The nanobody in this study covered a mixed surface on a Mycobacteriaceae protein, the mycothiol-dependent maleylpyruvate isomerase metal-binding domain-containing protein. The site centred on a helix bearing aromatic, aliphatic and acidic side chains, with an arginine-rich loop and a short stretch of strand nearby. All structures and effects described here came from computation, not from experiment.

Target sequence: MLDATYRAARGRIGALAAGLGDHQLRTPVPATPGWTVHDVLAHLVGGAADVLAGRLDGAPGDSWTGRHVAERRLRPIEELLDEWQRAAPAVESSLPQQHTGPNLAADAICHEADLHEALGLPRTDREHWQPFLDVMGYFPGRRLRDTATLVITDELGQEWRCGSGTSVTVLRADGYELLRGVFSRRSRRQIAAWDWSPEPLGQLVDGFGAFGPRDDDQPIPAG

Starting nanobody sequence: QVQLQESGGGLVQAGGSLRLSCTTSGRTSSIKAMSWFRQAPGEEREFVGAIIVEVAIIYYADSVKGRFTISRDNAKNTFYLQMNSLKTEDTAVYYCAAQIRSSSFDADEFDYWGQGTQVTVSS

Predicted structure:
Amino acid sequence: MLDATYRAARGRIGALAAGLGDHQLRTPVPATPGWTVHDVLAHLVGGAADVLAGRLDGAPGDSWTGRHVAERRLRPIEELLDEWQRAAPAVESSLPQQHTGPNLAADAICHEADLHEALGLPRTDREHWQPFLDVMGYFPGRRLRDTATLVITDELGQEWRCGSGTSVTVLRADGYELLRGVFSRRSRRQIAAWDWSPEPLGQLVDGFGAFGPRDDDQPIPAG
Amino acid sequence: QVQLQESGGGLVQAGGSLRLSCTTSGRTSSIKAMSWFRQAPGEEREFVGAIIVEVAIIYYADSVKGRFTISRDNAKNTFYLQMNSLKTEDTAVYYCAAQIRSSSFDADEFDYWGQGTQVTVSS
């Protein structure tokens, strides 16, 4: 469940990071403007440490994540990976019983894809992120009510329906792209270019992701 | 069949806190999302927040964001609403609801409902 998802993502991200040279660690991550690959790792490690210690003031906002980076930005990646590995058993055992706090599993899945896109690596495997597609029933159409209906379908024929309005818009898109778009990892232009029928109302595109679309086009990996 | 039972309601002063609980039983493995709704007298049910069970992703209505926190305890089959910084406009009957298919958070998309618990916030 969440503990197995987090543990597997941590293992994959840790293995990736351990194999990177200094140039790759300094690569900017387009999905997290102002952060490098190293900074994303610093955030992942710091988030785990803060959740374990109960330090959740401001979580998951910018002040909280910024502290993770500020505290770890000057540390070698090997130290960060050692810190993460030491914290992992306690964090992972707490995830099934977690009452409140940031979703560390979702964060890890999202940032793993951020790193792959920044480094020009292939997309992550569908089995790792497939359960997170269930957000398609909520975020893209969360404010529609009776103004419209949005029907979303992926390449496997999975379907999500939002809203109850008589004006129907159908979106057909690749499941990976839906995942990235709904977690605000695609630009307005990229989302608008998906297969909409009819062309979408502006609010559908602007409201698609949890925090809206990115300003700049994001790297799209090969399938 | 899924059965839902709320508890934890009561009278509280403005600025205070309450924690609501929703215990689930029956075919709980079929649940895709759990939600809190509320209904003030003479009004329609209002979405408060929800959790997508498999991935524990949580969404809040704008009116409660930052003040209310949703959480879940799988071992106890219990779904919680922690309400902080309560305002008089939070006065309502609070309902726990469950979906067995992924859909929007509109009230008519929820398959199972609890009986409700009263929350009254005095000034």

Residues are numbered sequentially along each chain, without an antibody numbering scheme. Every change was made in the nanobody, and each mutant was built on and compared with the incumbent, the best design up to that point.

## Glu54Arg and Ser103Ala

In CDR2, Glu54 rested against target Pro131, close to the like charge of target Asp134. In CDR3, Ser103 only grazed the target's Gly137, Tyr138 and Arg161. With Glu54Arg and Ser103Ala together, the modelled interface improved, and this mutant became the incumbent.

Arg54 lay against target Met1 and Pro131 and formed a salt bridge with Asp134, while Ala103 stayed peripheral. Binder Asp62 lost its salt bridge to target Arg143. Turning repulsion into attraction was a plausible source of the gain, although the two changes were not tested separately.

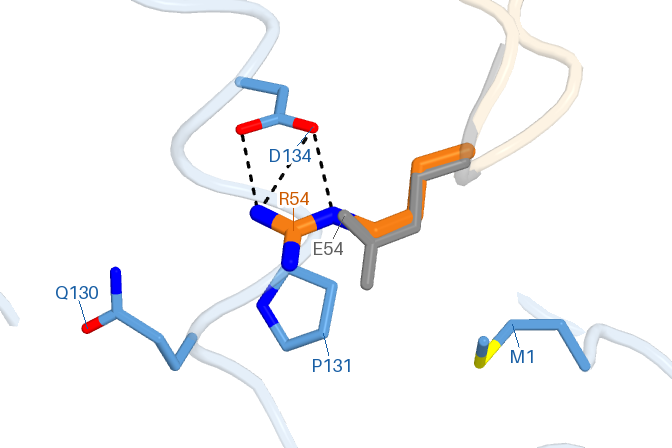
Glu54Arg beside target Met1, Gln130, Pro131 and Asp134, with the old side chain in gray, the new one in orange and target residues in blue. The close-ups each come from a single predicted structure, whose polar contacts are dashed; the text follows the consensus of the predictions, so the two can differ.

## Val55Ser

Val55 in CDR2 sat against target Pro131 and Phe132, and its backbone hydrogen-bonded to target Asn103. Val55Ser was expected to hurt badly.

Serine kept the hydrogen bond and the Phe132 contact but let go of Pro131, and binder Ile57 parted from target Phe183. A small polar side chain probably covered this greasy patch poorly.

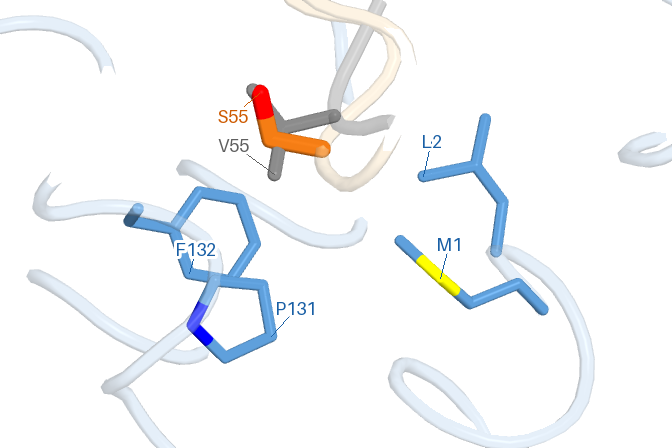
Val55Ser with target Met1, Leu2, Pro131 and Phe132.

## Ser102Arg and Ala103Thr

This mutant combined Ser102Arg and Ala103Thr in CDR3. Ser102 had only brushed the target's Asp134, Tyr138 and Trp160, and Ala103 its Gly137, Tyr138 and Arg161. The modelled interface came out about level, so neither change was kept.

Arg102 made a salt bridge with target Glu159 but also approached the positive Arg161. Thr103 met target Tyr138, while binder Ser104 lost a backbone hydrogen bond to target Gly137. Gains and losses may have cancelled.

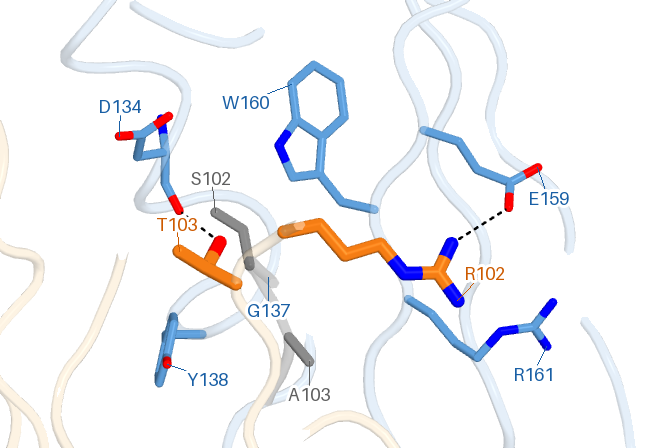
Ser102Arg and Ala103Thr among target Asp134, Gly137, Tyr138, Glu159, Trp160 and Arg161.

## Phe105Tyr

Phe105Tyr added a hydroxyl to a CDR3 ring that leaned on target Tyr138. It was predicted to make little difference, and the incumbent stayed.

The tyrosine touched target Gly141 as well as Tyr138, but the backbone bond between binder Ser104 and target Gly137 disappeared, perhaps offsetting the added contact.

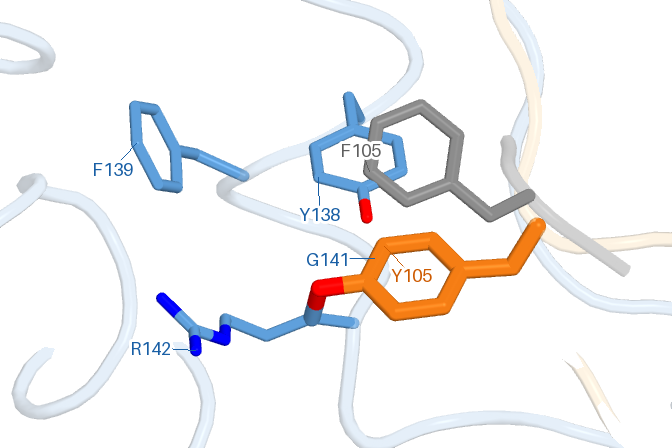
Phe105Tyr near target Tyr138, Phe139, Gly141 and Arg142.

## Phe105Thr

Phe105Thr replaced the same ring, the neighbour of target Tyr138, with a small branched side chain. The modelled interface was about as good as before, and the change was not adopted.

Threonine made no lasting contact with the target, which suggested that the ring had been contributing little.

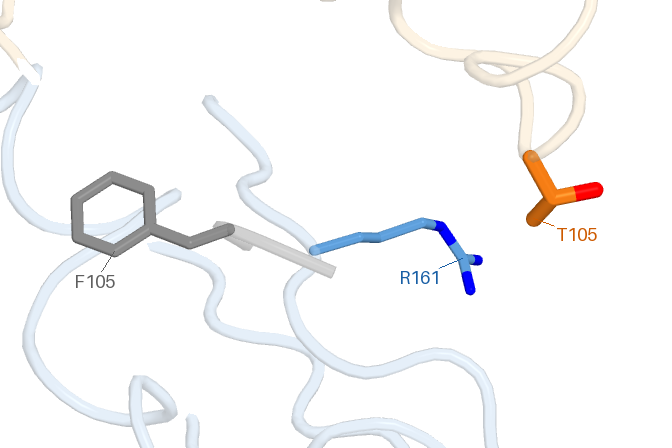
Phe105Thr near target Arg161, with the old binder laid onto the new pose.

## Phe105Ser

Phe105Ser put a still smaller residue in place of the ring beside target Tyr138. Its expected effect was neutral, so phenylalanine remained.

Serine still reached Tyr138, and contacts elsewhere were reshuffled: binder Tyr59 met target Arg142, for example, while binder Thr69 left target Thr100. Side-chain size seemed to matter little at this position.

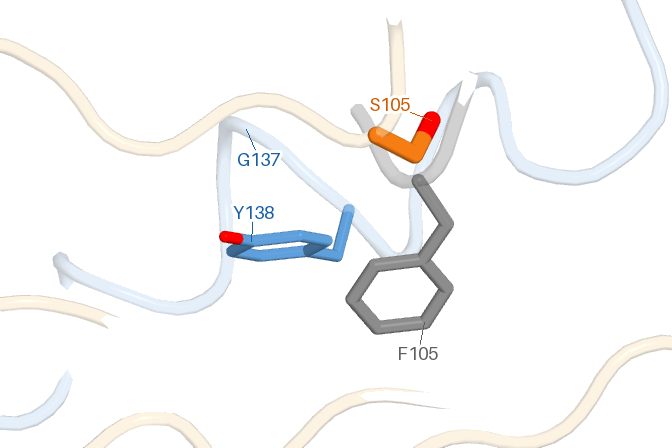
Phe105Ser beside target Gly137 and Tyr138.

## Ala56Gly

Ala56 in CDR2 hydrogen-bonded through its backbone to target Asn103. When Ala56Gly removed its methyl group, the modelled interface deteriorated.

The pose shifted, leaving Gly56 in faint contact with target Met1 and Leu2. Both it and binder Val55 lost their bonds to Asn103, and new contacts from binder Ser102 to the target strand did not compensate. Glycine gives a backbone more freedom, so alanine may have helped hold the loop in shape.

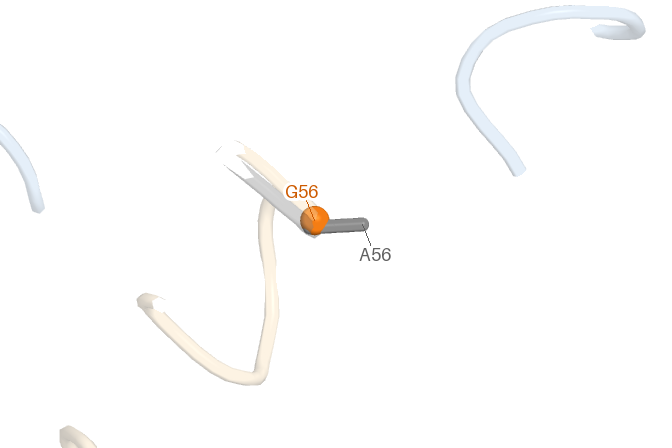
Ala56Gly with the old binder laid onto the new pose and no target residue near enough to draw.

## Tyr59Lys

Tyr59 in CDR2 nestled against the target's Tyr138 and Phe139. With Tyr59Lys, the modelled interface deteriorated sharply.

Lysine gave up those aromatic contacts and brought a positive charge near target Arg142, while binder Ile52 lost touch with target Asp134. Lost packing and charge repulsion probably both contributed.

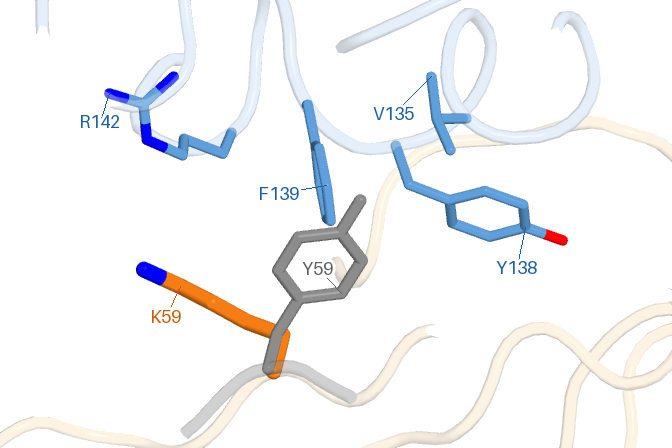
Tyr59Lys among target Val135, Tyr138, Phe139 and Arg142.

## Ile52Leu

Ile52Leu moved the branch point of a CDR2 side chain that lay across target Asp134, Val135 and Tyr138. It was expected neither to help nor to hurt, and isoleucine was retained.

Leucine held on to Asp134 and Val135 but not Tyr138. A similar hydrophobic volume was apparently enough here.

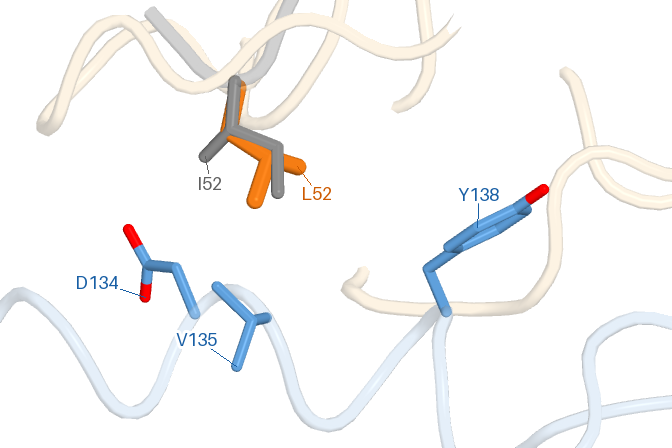
Ile52Leu against target Asp134, Val135 and Tyr138.

## Arg54Phe

Arg54 touched target Met1 and Pro131 and paired with target Asp134. Arg54Phe, which traded charge for an aromatic ring, was expected to hurt a great deal.

Phenylalanine preserved the Met1 and Pro131 contacts but could not form the salt bridge. Binder Lys32 paired with Asp134 instead, without rescuing the mutant. This suggested that the charge mattered at position 54 in particular.

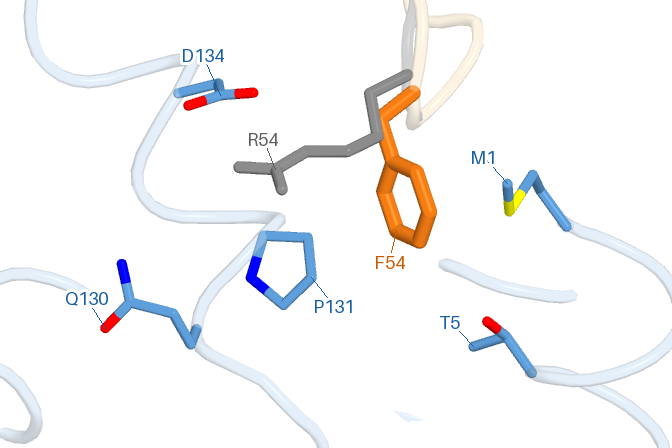
Arg54Phe with target Met1, Thr5, Gln130, Pro131 and Asp134.

## Ser102Asn

Ser102Asn placed an amide where serine had merely skimmed target Asp134, Tyr138 and Trp160. The modelled interface improved, and the change was carried forward in a new incumbent.

Asn102 engaged the target strand, hydrogen-bonding to the backbone of Glu159, lying against Trp160 and pairing backbone to backbone with Arg161. Its neighbours followed: binder Ser104 bonded to the Arg161 backbone and touched target Cys162, and binder Asp106 bonded to the backbone of target Gly163. Asparagine probably offered the right reach for the strand's backbone, with serine too short and arginine long and charged.

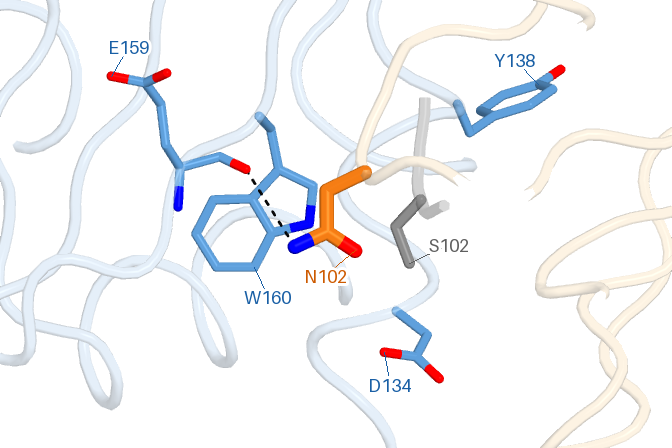
Ser102Asn near target Asp134, Tyr138, Glu159 and Trp160.

## Ile57Gly

Ile57 in CDR2 sat among the target's Ala106, Phe132, Val135 and Phe183. Stripping its side chain with Ile57Gly was expected to hurt.

Glycine kept no persistent contact with the target, and the bond from binder Asp106 to target Gly163 also went. The likeliest cost was leaving a hydrophobic patch uncovered, possibly compounded by a looser loop.

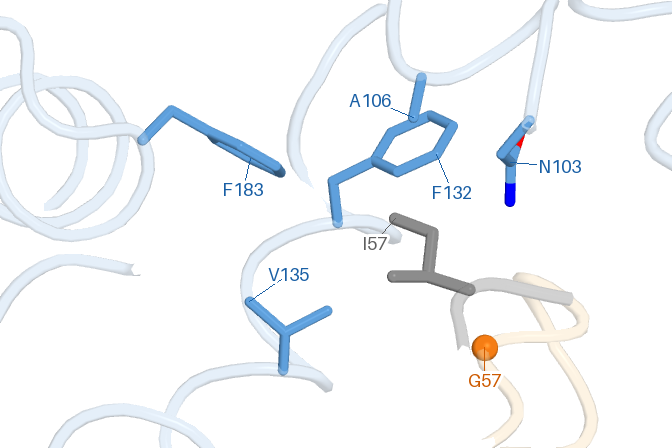
Ile57Gly amid target Asn103, Ala106, Phe132, Val135 and Phe183.

## Arg54Met

In this incumbent, Arg54 lay on target Pro131 and bridged to target Asp134. Arg54Met substituted a long, flexible, neutral side chain, and the modelled interface deteriorated severely.

Methionine touched only target Met1, and binder Asp106 lost its bond to target Gly163. As with phenylalanine, nonpolar bulk appeared unable to replace the salt bridge.

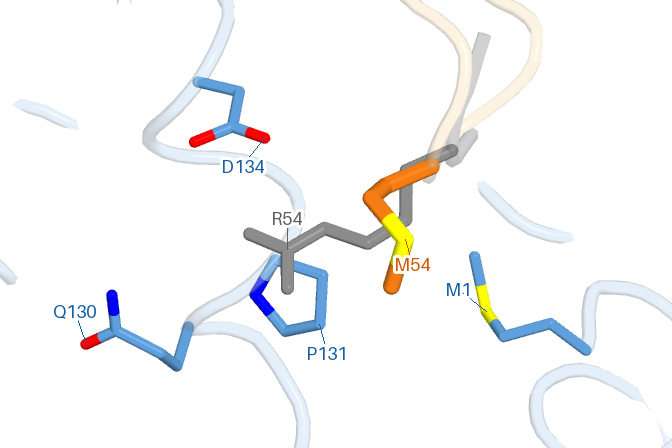
Arg54Met beside target Met1, Gln130, Pro131 and Asp134.

## Ser104Arg

Ser104 in CDR3 shared a backbone hydrogen bond with target Arg161 and touched target Cys162. The Ser104Arg change was expected to hurt, and serine stayed.

Arginine bonded to the backbones of target Gly137 and Gly163 and lay along Gly163 and Ser164. However, the serine's strand contacts vanished, as did the bond from binder Asp106 to Gly163. The larger residue may have pushed CDR3 out of a more favorable arrangement.

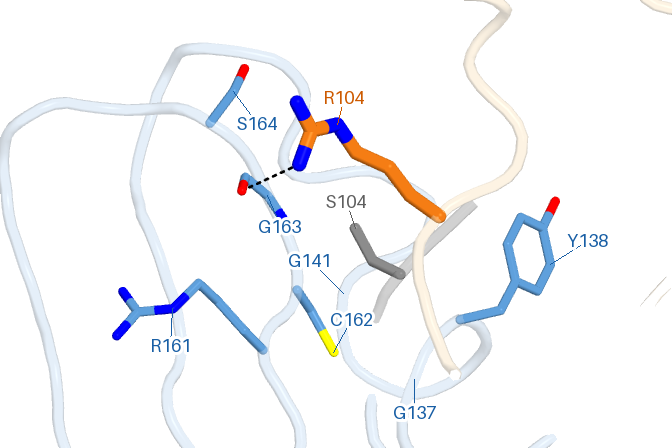
Ser104Arg among target Gly137, Tyr138, Gly141, Arg161, Cys162, Gly163 and Ser164.

## Glu109Asp

Glu109Asp shortened an acidic CDR3 side chain that had made only glancing contact with target Arg161 and Gly163. The modelled interface improved, making this mutant the incumbent.

Asp109 hydrogen-bonded to the backbone of target Gly163, while binder Asp106 switched from Gly163 to the backbone of target Arg145. Binder Ser104 lost its bond to target Arg161, so that bond was evidently dispensable. The shorter acid may have fitted better beside Gly163, freeing Asp106 to engage the arginine-rich loop.

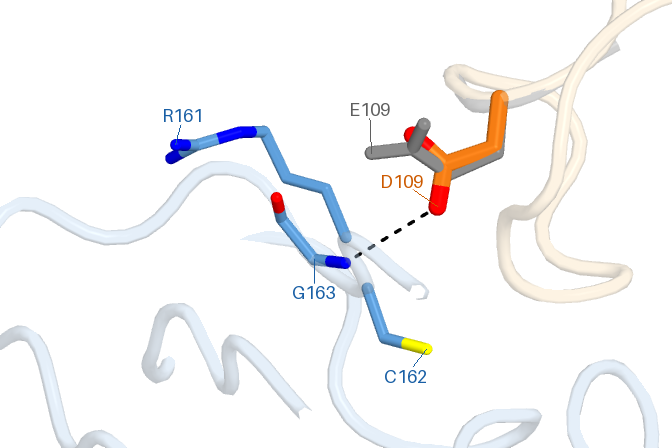
Glu109Asp near target Arg161, Cys162 and Gly163.

## The resulting design and what the target wants

The best design of the series carried Glu54Arg, Ser102Asn, Ser103Ala and Glu109Asp. Its modelled interface was far better than that of the start and was predicted with confidence.

Its sequence: QVQLQESGGGLVQAGGSLRLSCTTSGRTSSIKAMSWFRQAPGEEREFVGAIIVRVAIIYYADSVKGRFTISRDNAKNTFYLQMNSLKTEDTAVYYCAAQIRNASFDADDFDYWGQGTQVTVSS

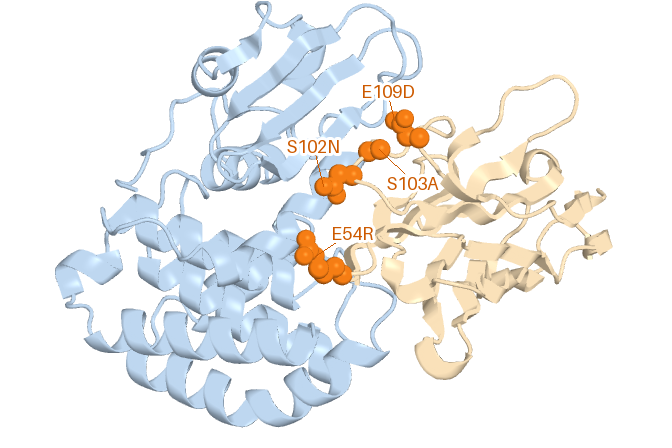
The whole complex, with the target in pale blue, the binder in pale orange and side chains that differ from the start as orange spheres.

In CDR2, the predictions favored a positive charge beside a hydrophobic surface. Binder Arg54 paired with target Asp134, while Val55, Ile57 and the aromatic Tyr59 covered the target's nonpolar stretch from Pro131 to Phe139. Alanine was preferred to glycine at binder position 56, and either isoleucine or leucine served at 52.

In CDR3, they favored compact polar residues: asparagine at 102 and aspartate at 109, both bonding to the target's backbone, and serine at 104. Position 105 tolerated large and small side chains alike, and the contribution of Ala103 was never isolated.

The choices to avoid in the binder, by these predictions, were a nonpolar or probably an acidic residue at 54, serine at 55, glycine at 56 or 57, lysine at 59 next to target Arg142, and a bulky arginine at 104.